# A nanobody against a bacterial glutaredoxin family protein

The target is a glutaredoxin family protein from Betaproteobacteria, and the sequence used here may represent just one of its domains.

Target sequence: MSIDSLPYAVRVAAENYPVTLYTSADCTKECKDARDLLNSRGVPFAERMVQKQEDVDELKQLVGDYFVPALKVGKQSFRGFEAGAWNNLLDLAGYPKTAPYGSKPSGGLAK

The binding site is built mostly from target loops, which supply D26 and C27, V50 to K52, and G64 to P69. Helices add E30, Q53, V56, D57 and K60, and a strand adds R79. The surface therefore mixes charged groups with nonpolar side chains such as V56, Y66 and F67.

Starting nanobody: QVQLVESGGGLVQAGGSLRLSCAASESLSNFYAEGWFRQAPGPEREFVATIRIKTGLTYYRNSVKGRFTISRDNAKNTVYLQMNNMKPEDTAVYYCAASKSLSGSMTRDADYWGQGTQVTVSS

In silico complex, binder last:
Amino acid sequence: MSIDSLPYAVRVAAENYPVTLYTSADCTKECKDARDLLNSRGVPFAERMVQKQEDVDELKQLVGDYFVPALKVGKQSFRGFEAGAWNNLLDLAGYPKTAPYGSKPSGGLAK
Amino acid sequence: QVQLVESGGGLVQAGGSLRLSCAASESLSNFYAEGWFRQAPGPEREFVATIRIKTGLTYYRNSVKGRFTISRDNAKNTVYLQMNNMKPEDTAVYYCAASKSLSGSMTRDADYWGQGTQVTVSS
């Protein structure tokens, strides 16, 4: 999905505060809830699936332990899925509260 | 009812090794993760090591990384903690722990606990 197809406010937020969602194969319900929140707001994001020990080390540096899901918004991070905290981070980064009508941004492996 | 039974604790001299075992009362495949915590004198239990059962990925407290190895044997429903180059600060009661869901983070808390086994490292 091209970021150029997104509304201007979303493009500005995504360039200034890129969003990365960290997941793993053994994370099902909580990772689905995390994707659903991001998609419901039309937030473009990269998904990093934790698959190797190097990924575990990166996650430890990001949130202080091996825990998924985790969210990075710009330089800020949050351990675990917590809708209020995630919405607050996205609000502060300038992402619209809801996806614009007709928008179909989807996250995943945009890299 | 989930039961976790630790064994292998005891007295060891500094620089020595011990292997702890944790036998689970049901298949390891029923768990999201298993691991070890320890408690020295004081109120706080501290995380030592964890292994995610489906992926085999491991995670260690920094002070034990490189000295301790967590592993599993699915056929025996058992998780091991190999503790090498032991130091007096490793002295603690060691608890086997397990979780069946992601919400029971194995780095801060767990759903099921063993009774603990004493490990003492003499200088």

Residues are numbered sequentially along each chain, not by an antibody scheme. Each step alters the nanobody and compares the result with the best design so far. All structures and effects on binding are judgments drawn from computer predictions, not measurements.

## The loops facing the target's D26, Y66 and F67

Step 1 makes two changes in CDR2, R52L+Y59G. The binder's R52 forms a salt bridge with the target's D26 and rests against Y66. Its Y59 lies across the target's V56, K60, D65 and Y66 and hydrogen bonds to the backbone of G64. Predicted affinity decreases, and the variant has no reliable docked position. Losing a positive charge and an aromatic ring together probably strips away too much interface, though their shares cannot be separated.

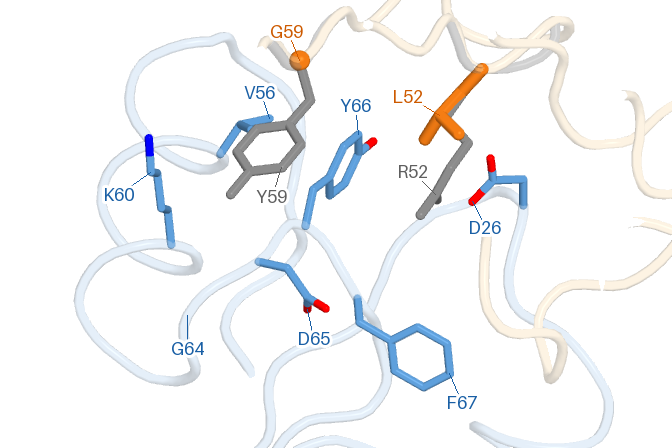
R52L+Y59G laid onto the earlier pose near the target's D26, K60 and Y66, with old side chains gray, new ones orange and target residues blue. In every panel, a dashed line is a polar contact in that particular model; the text goes by what most predictions agree on, which may be fewer bonds.

Step 2 is S105L in CDR3, where the serine sits against the target's F67. The change is predicted to destabilize the complex, and the binding geometry becomes uncertain. Leucine is often a good partner for phenylalanine, but there may be too little room for it here.

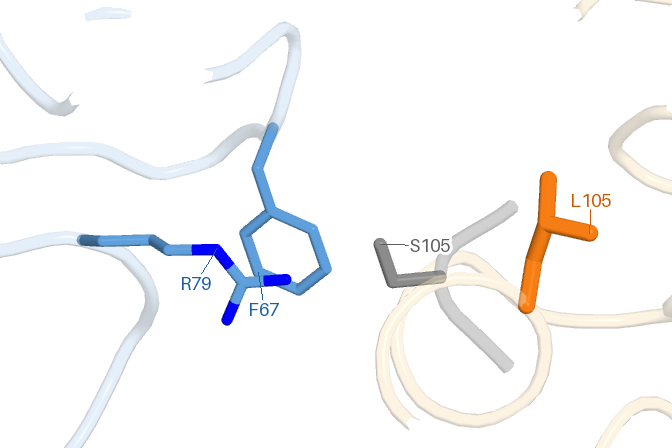
S105L overlaid on the earlier pose, beside the target's F67 and R79.

Step 3 combines Y32I+R52F. Y32, in CDR1, touches the target's D26, the same aspartate that pairs with the binder's R52. Predicted affinity falls, leaving no dependable model of the contacts. Both replacements are nonpolar, which plausibly suits a carboxylate poorly, but either could be responsible.

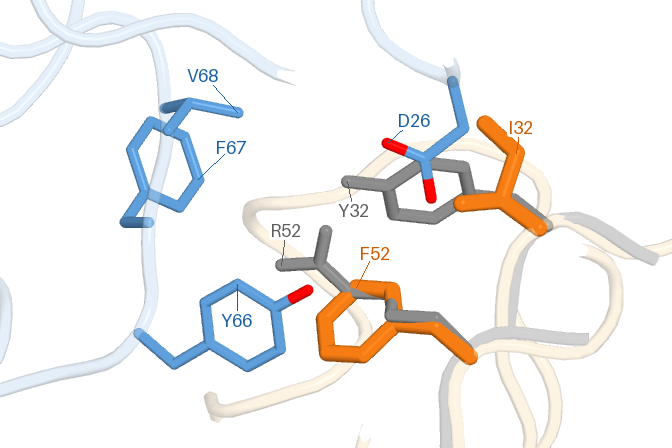
Y32I+R52F overlaid on the earlier pose, with the target's D26, Y66 and F67.

In step 4, Y32S replaces the ring that touches the target's D26 with a small polar side chain. Predicted affinity is essentially unchanged, and the change is not kept. S32 makes no lasting contact with the target. In CDR3, S103 meets the target's E30 and S105 hydrogen bonds to the backbone of Y66, while L102 leaves C27. The ring at position 32 appears dispensable, perhaps because these adjustments compensate.

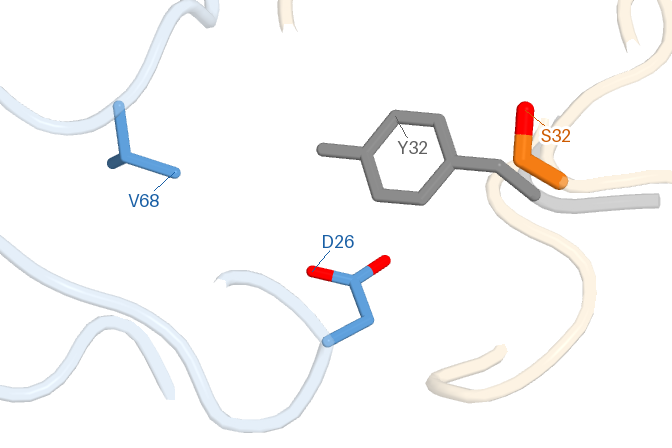
Y32S with the target's D26 and V68.

Step 5, Y32L+S105I, changes the binder's contacts with the target's D26 and F67, respectively. The pair is predicted to destabilize the complex, and the nanobody cannot be placed with confidence. Isoleucine may crowd position 105, as leucine seemed to in step 2, although the loss of polarity at position 32 could also contribute.

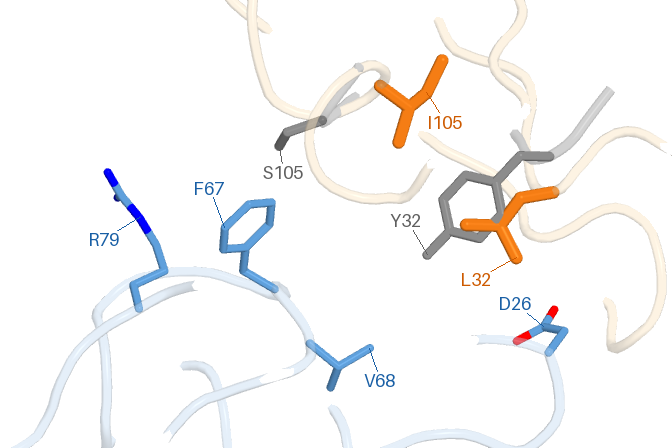
Y32L+S105I with the target's D26, F67 and R79.

Step 6, S105G, removes the side chain that lies against the target's F67. The effect on predicted affinity is about neutral, so serine stays. Glycine only grazes the target's Y66, F67 and R79. Since the position tolerates shrinking, small size probably matters more in this design than the serine's own contact.

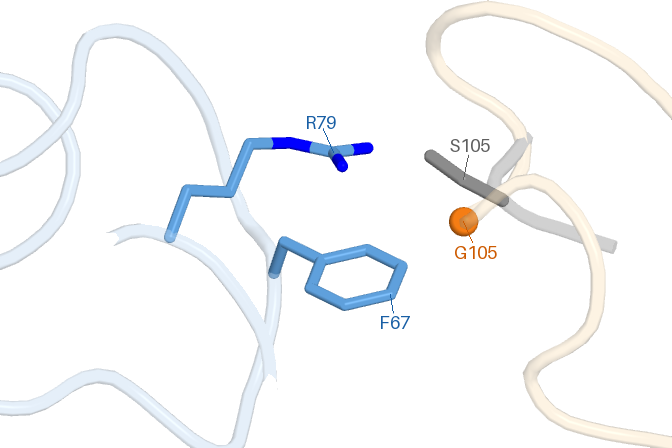
S105G beside the target's F67 and R79.

## The patch around the target's V56 and its neighbors

Step 7 tests L57Q in CDR2. The leucine nestles among the target's Q51, K52, Q53, V56 and Y66. With glutamine, predicted affinity decreases and no clear binding arrangement emerges. Several of those neighbors have polar tips, but leucine probably uses their carbon-rich portions along with V56, a surface that an amide would suit less well.

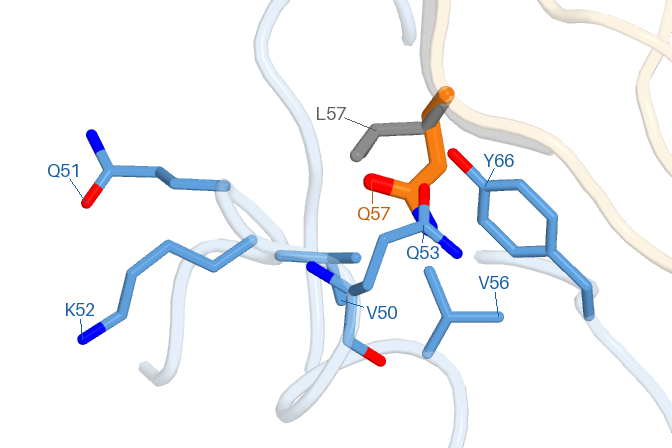
L57Q overlaid on the earlier pose, among the target's Q51, K52, Q53, V56 and Y66.

Step 8 is Y59L, replacing the tyrosine that spans the target's V56, K60, D65 and Y66 and bonds to the G64 backbone. This is predicted to destabilize the complex, and the variant's position is poorly defined. Leucine retains nonpolar character but lacks both the flat ring and the hydroxyl, so a hydrophobic side chain alone seems insufficient.

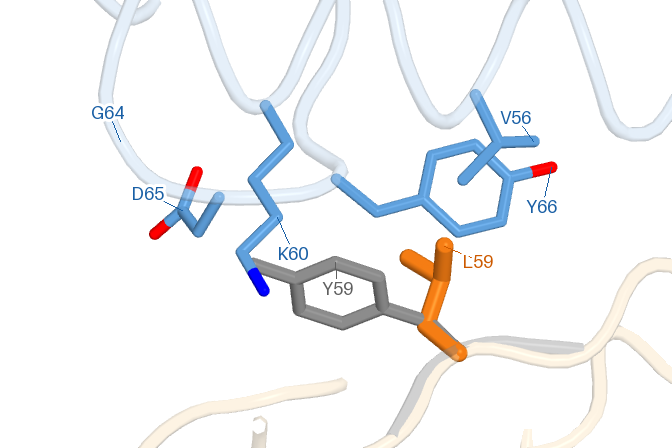
Y59L overlaid on the earlier pose, with the target's V56, K60, G64, D65 and Y66.

In step 9, S105Y introduces an aromatic ring where the CDR3 serine meets the target's F67. Predicted affinity drops, and the new contacts cannot be read reliably. Aromatic rings can stack favorably, but only if they have space. Taken with the leucine and glycine results, this suggests that position 105 has little to spare.

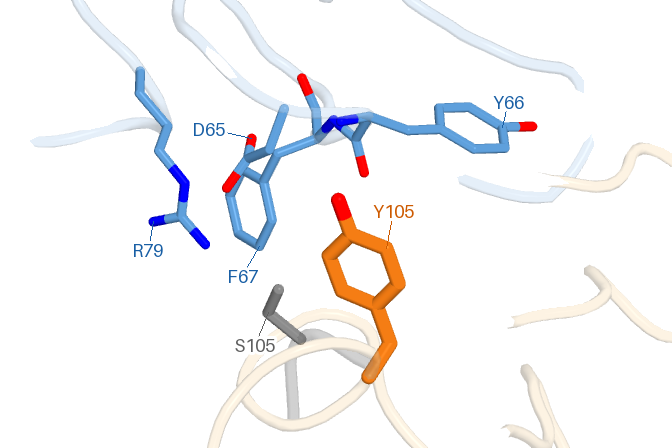
S105Y overlaid on the earlier pose, near the target's D65, Y66, F67 and R79.

Step 10, Y32F, removes just the hydroxyl from the CDR1 tyrosine touching the target's D26. The complex is predicted to be less stable, with no trustworthy docked structure. Serine was tolerated here and phenylalanine is not, which suggests that a polar group matters more than a ring beside the aspartate. The starting model shows no hydrogen bond from Y32 to the target, however, so the contacts do not fully explain this.

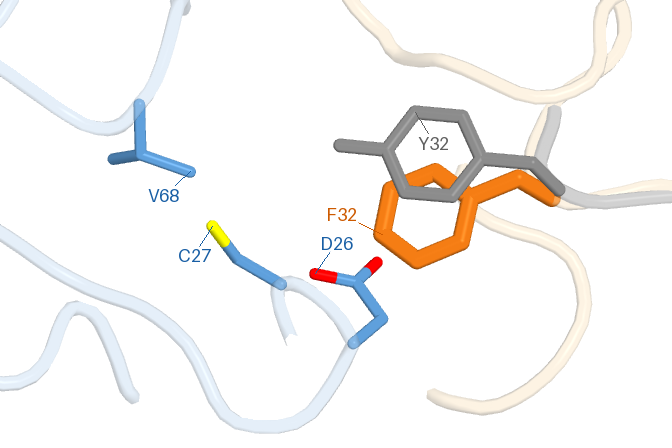
Y32F overlaid on the earlier pose, near the target's D26, C27 and V68.

Step 11 makes L57H+Y59F, at two CDR2 residues that both contact the target's V56 and Y66. Predicted affinity decreases, and the binding mode is left unresolved. Histidine brings polarity to the leucine's site, while phenylalanine cannot make the tyrosine's hydrogen bond to the target's G64. Either could account for the loss.

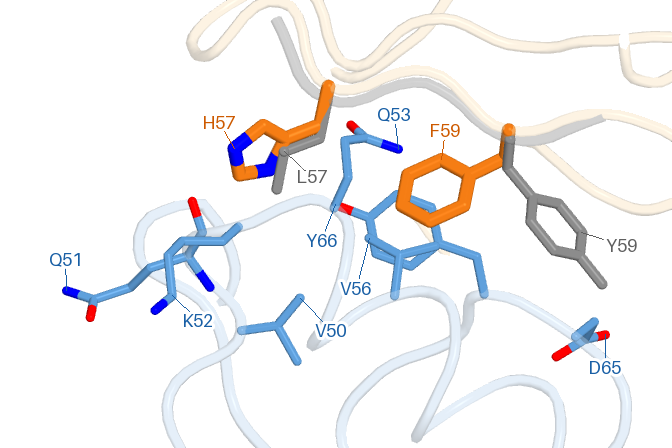
L57H+Y59F overlaid on the earlier pose, with the target's Q53, V56, D65 and Y66.

Step 12 tries L57Y, enlarging the residue held between the target's Q51 to Q53 segment, V56 and Y66. It is predicted to destabilize the complex, and no convincing placement is found. Tyrosine offers plenty of nonpolar surface, but it is longer and more rigid than leucine. Together with L57Q, this points to a site that is selective for both shape and polarity.

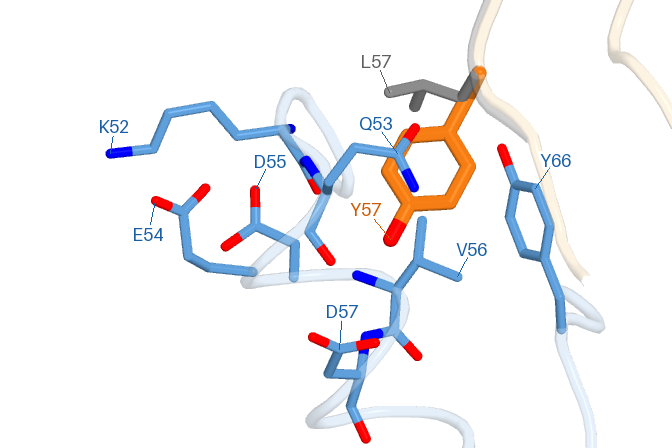
L57Y overlaid on the earlier pose, among the target's K52, Q53, V56, D57 and Y66.

## CDR2 beside the target's Y66

Step 13 is T55V, at a threonine that only brushes the target's Y66. Predicted affinity increases, and this variant becomes the best design so far. V55 now rests against the target's D26, while the binder's Y59 loses its contact with V56. Valine has nearly the shape of threonine, with a methyl in place of the hydroxyl. It may fit more snugly against the carbon atoms of the D26 loop, and it has no polar group to pull out of water. A nearby acidic residue evidently need not call for a polar partner at every position.

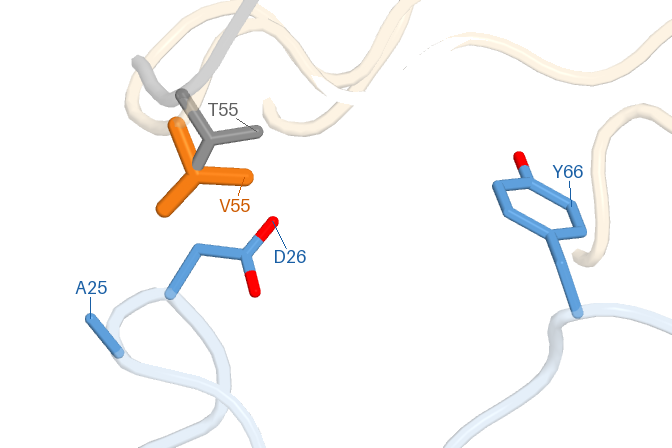
T55V with the target's A25, D26 and Y66.

Step 14 adds T50W to the design carrying V55. The CDR2 threonine has no persistent contact with the target. Predicted affinity declines, the docking becomes uncertain, and T50 is retained. The large indole may disturb neighboring binder residues or crowd the target's Y66, though no old contact explains the loss.

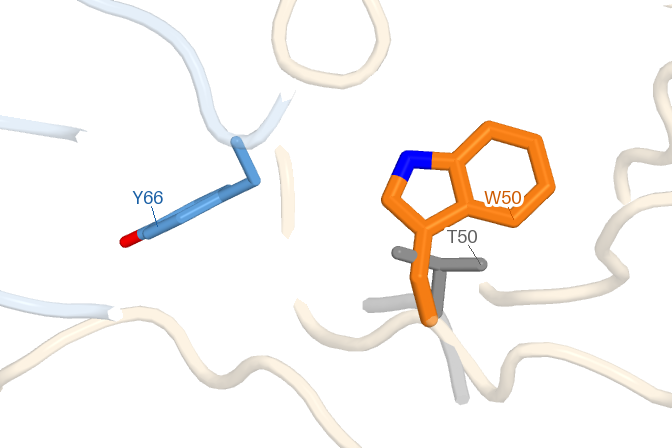
T50W near the target's Y66.

Step 15 tests R52N. In the best design so far, the arginine hydrogen bonds to the target's S24, forms a salt bridge with D26 and lies against D26 and Y66. Predicted affinity decreases sharply, and the variant has no well-defined position on the target. Asparagine can still hydrogen bond, but it is short and uncharged. Arginine's reach, charge or both seem to be needed, which also fits the two paired changes that removed it earlier.

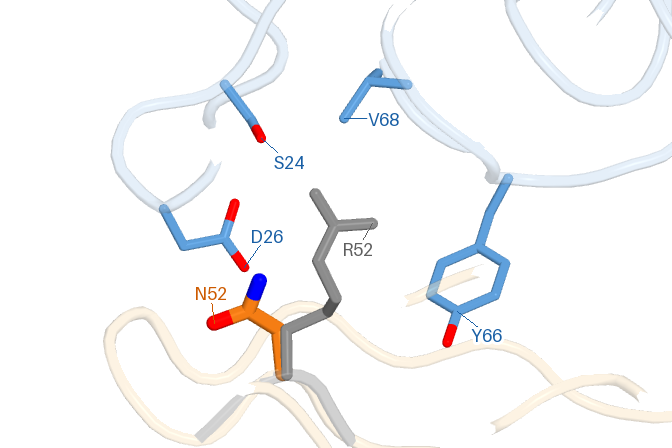
R52N overlaid on the earlier pose, with the target's S24, D26 and Y66.

## CDR3 and the target's D65 and R79

Step 16, A110Y, changes a CDR3 alanine that makes no regular contact with the target. The change is predicted to stabilize the complex and is carried forward with V55. Y110 does not engage the target either, but other contacts shift. The binder's S105 gives up the target's F67 and hydrogen bonds to D65, including through the backbone. Y59 regains the target's V56, and L102 loses C27 and E30. The benefit is probably indirect, with the tyrosine perhaps supporting a different CDR3 conformation.

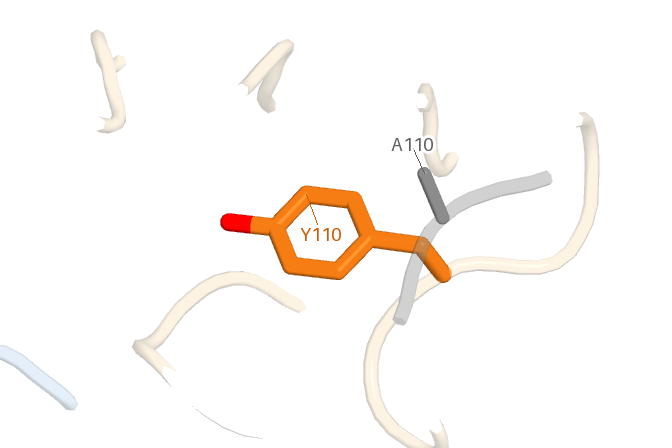
A110Y, with no target residue close enough to be drawn.

Step 17 pairs S99N+M106Y in CDR3. S99 has no consistent target contact, while M106 lies against the target's R79. Predicted affinity increases, and both changes join the best design so far. N99 remains clear of the target, and Y106 takes over the contact with R79. An aromatic face is a natural partner for arginine's flat, positively charged end, but the gain cannot be assigned to either change alone.

Elsewhere, the binder's L102 returns to the target's C27 and E30. Its R52 trades the D26 salt bridge and its earlier hydrogen bonds to S24 and Y66 for a hydrogen bond to the Y66 backbone. That salt bridge thus appears not to be essential in this arrangement.

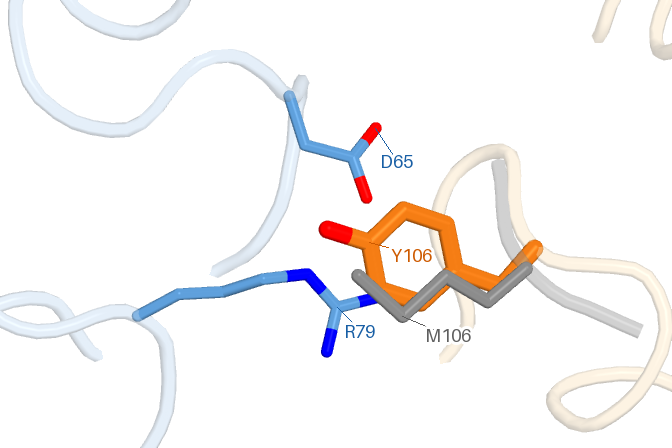
M106Y with the target's D65 and R79.

Step 18, Y106G, removes the ring that lies against the target's R79. It is predicted to destabilize the complex greatly, so the tyrosine stays. G106 makes no sustained target contact. The binder's R52 recovers its salt bridge with D26, and its R108 moves away from the like-charged R79, yet these seemingly favorable shifts do not make up the loss. A substantial side chain at position 106 probably matters, whether by covering R79 or by restraining the loop. The comparison does not show that tyrosine is better than the original methionine.

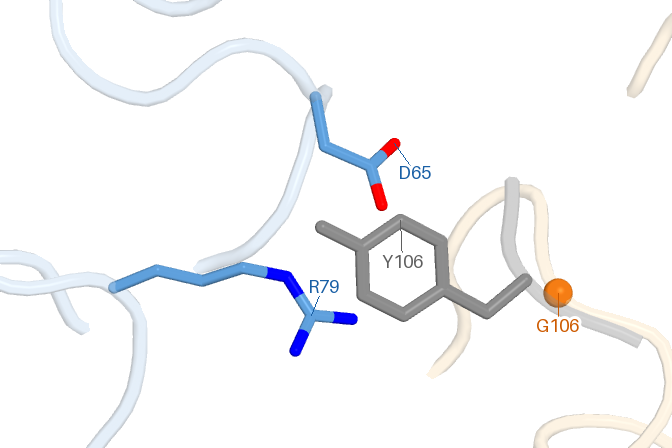
Y106G with the target's D65 and R79.

## The complex as a whole

The best design overall comes from step 17 and carries T55V+S99N+M106Y+A110Y. Its predicted affinity is far higher than that of the starting nanobody, and its interface is modelled with confidence.

Final sequence: QVQLVESGGGLVQAGGSLRLSCAASESLSNFYAEGWFRQAPGPEREFVATIRIKVGLTYYRNSVKGRFTISRDNAKNTVYLQMNNMKPEDTAVYYCAANKSLSGSYTRDYDYWGQGTQVTVSS

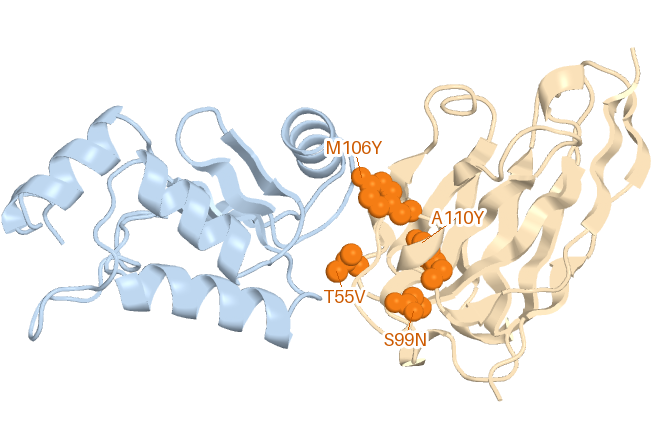
The whole final complex, with the target pale blue, the binder pale orange and the side chains that differ from the start as orange spheres.

## What this target wants from a binder

The predictions favor a CDR2 built around the target's Y66 and V56. That means a long, positive arginine at binder position 52, a compact nonpolar leucine at 57 and a tyrosine at 59, with valine at 55 against the target's D26. Nearby, the backbone of the binder's T58 bonds to the target's Q53, and framework residues N62 and K65 pair with the target's K60 and D57, although none of these was varied.

In CDR3, the predictions favor a small residue at 105, where serine can hydrogen bond to the target's D65, and a substantial side chain such as tyrosine at 106, against R79. The binder's D109 also forms a salt bridge with R79, and L102 covers the target's C27, E30 and F67. Tyrosine at 110 is favored without touching the target, while N99 is supported only in combination with Y106. In CDR1, position 32 accepts tyrosine or serine, both of which carry a hydroxyl.

The predictions argue against bulk at binder positions 50 and 105, polar or oversized replacements at 57, and purely nonpolar residues at 32. They also disfavor shortening R52, giving up the tyrosine at 59, or leaving position 106 without a side chain.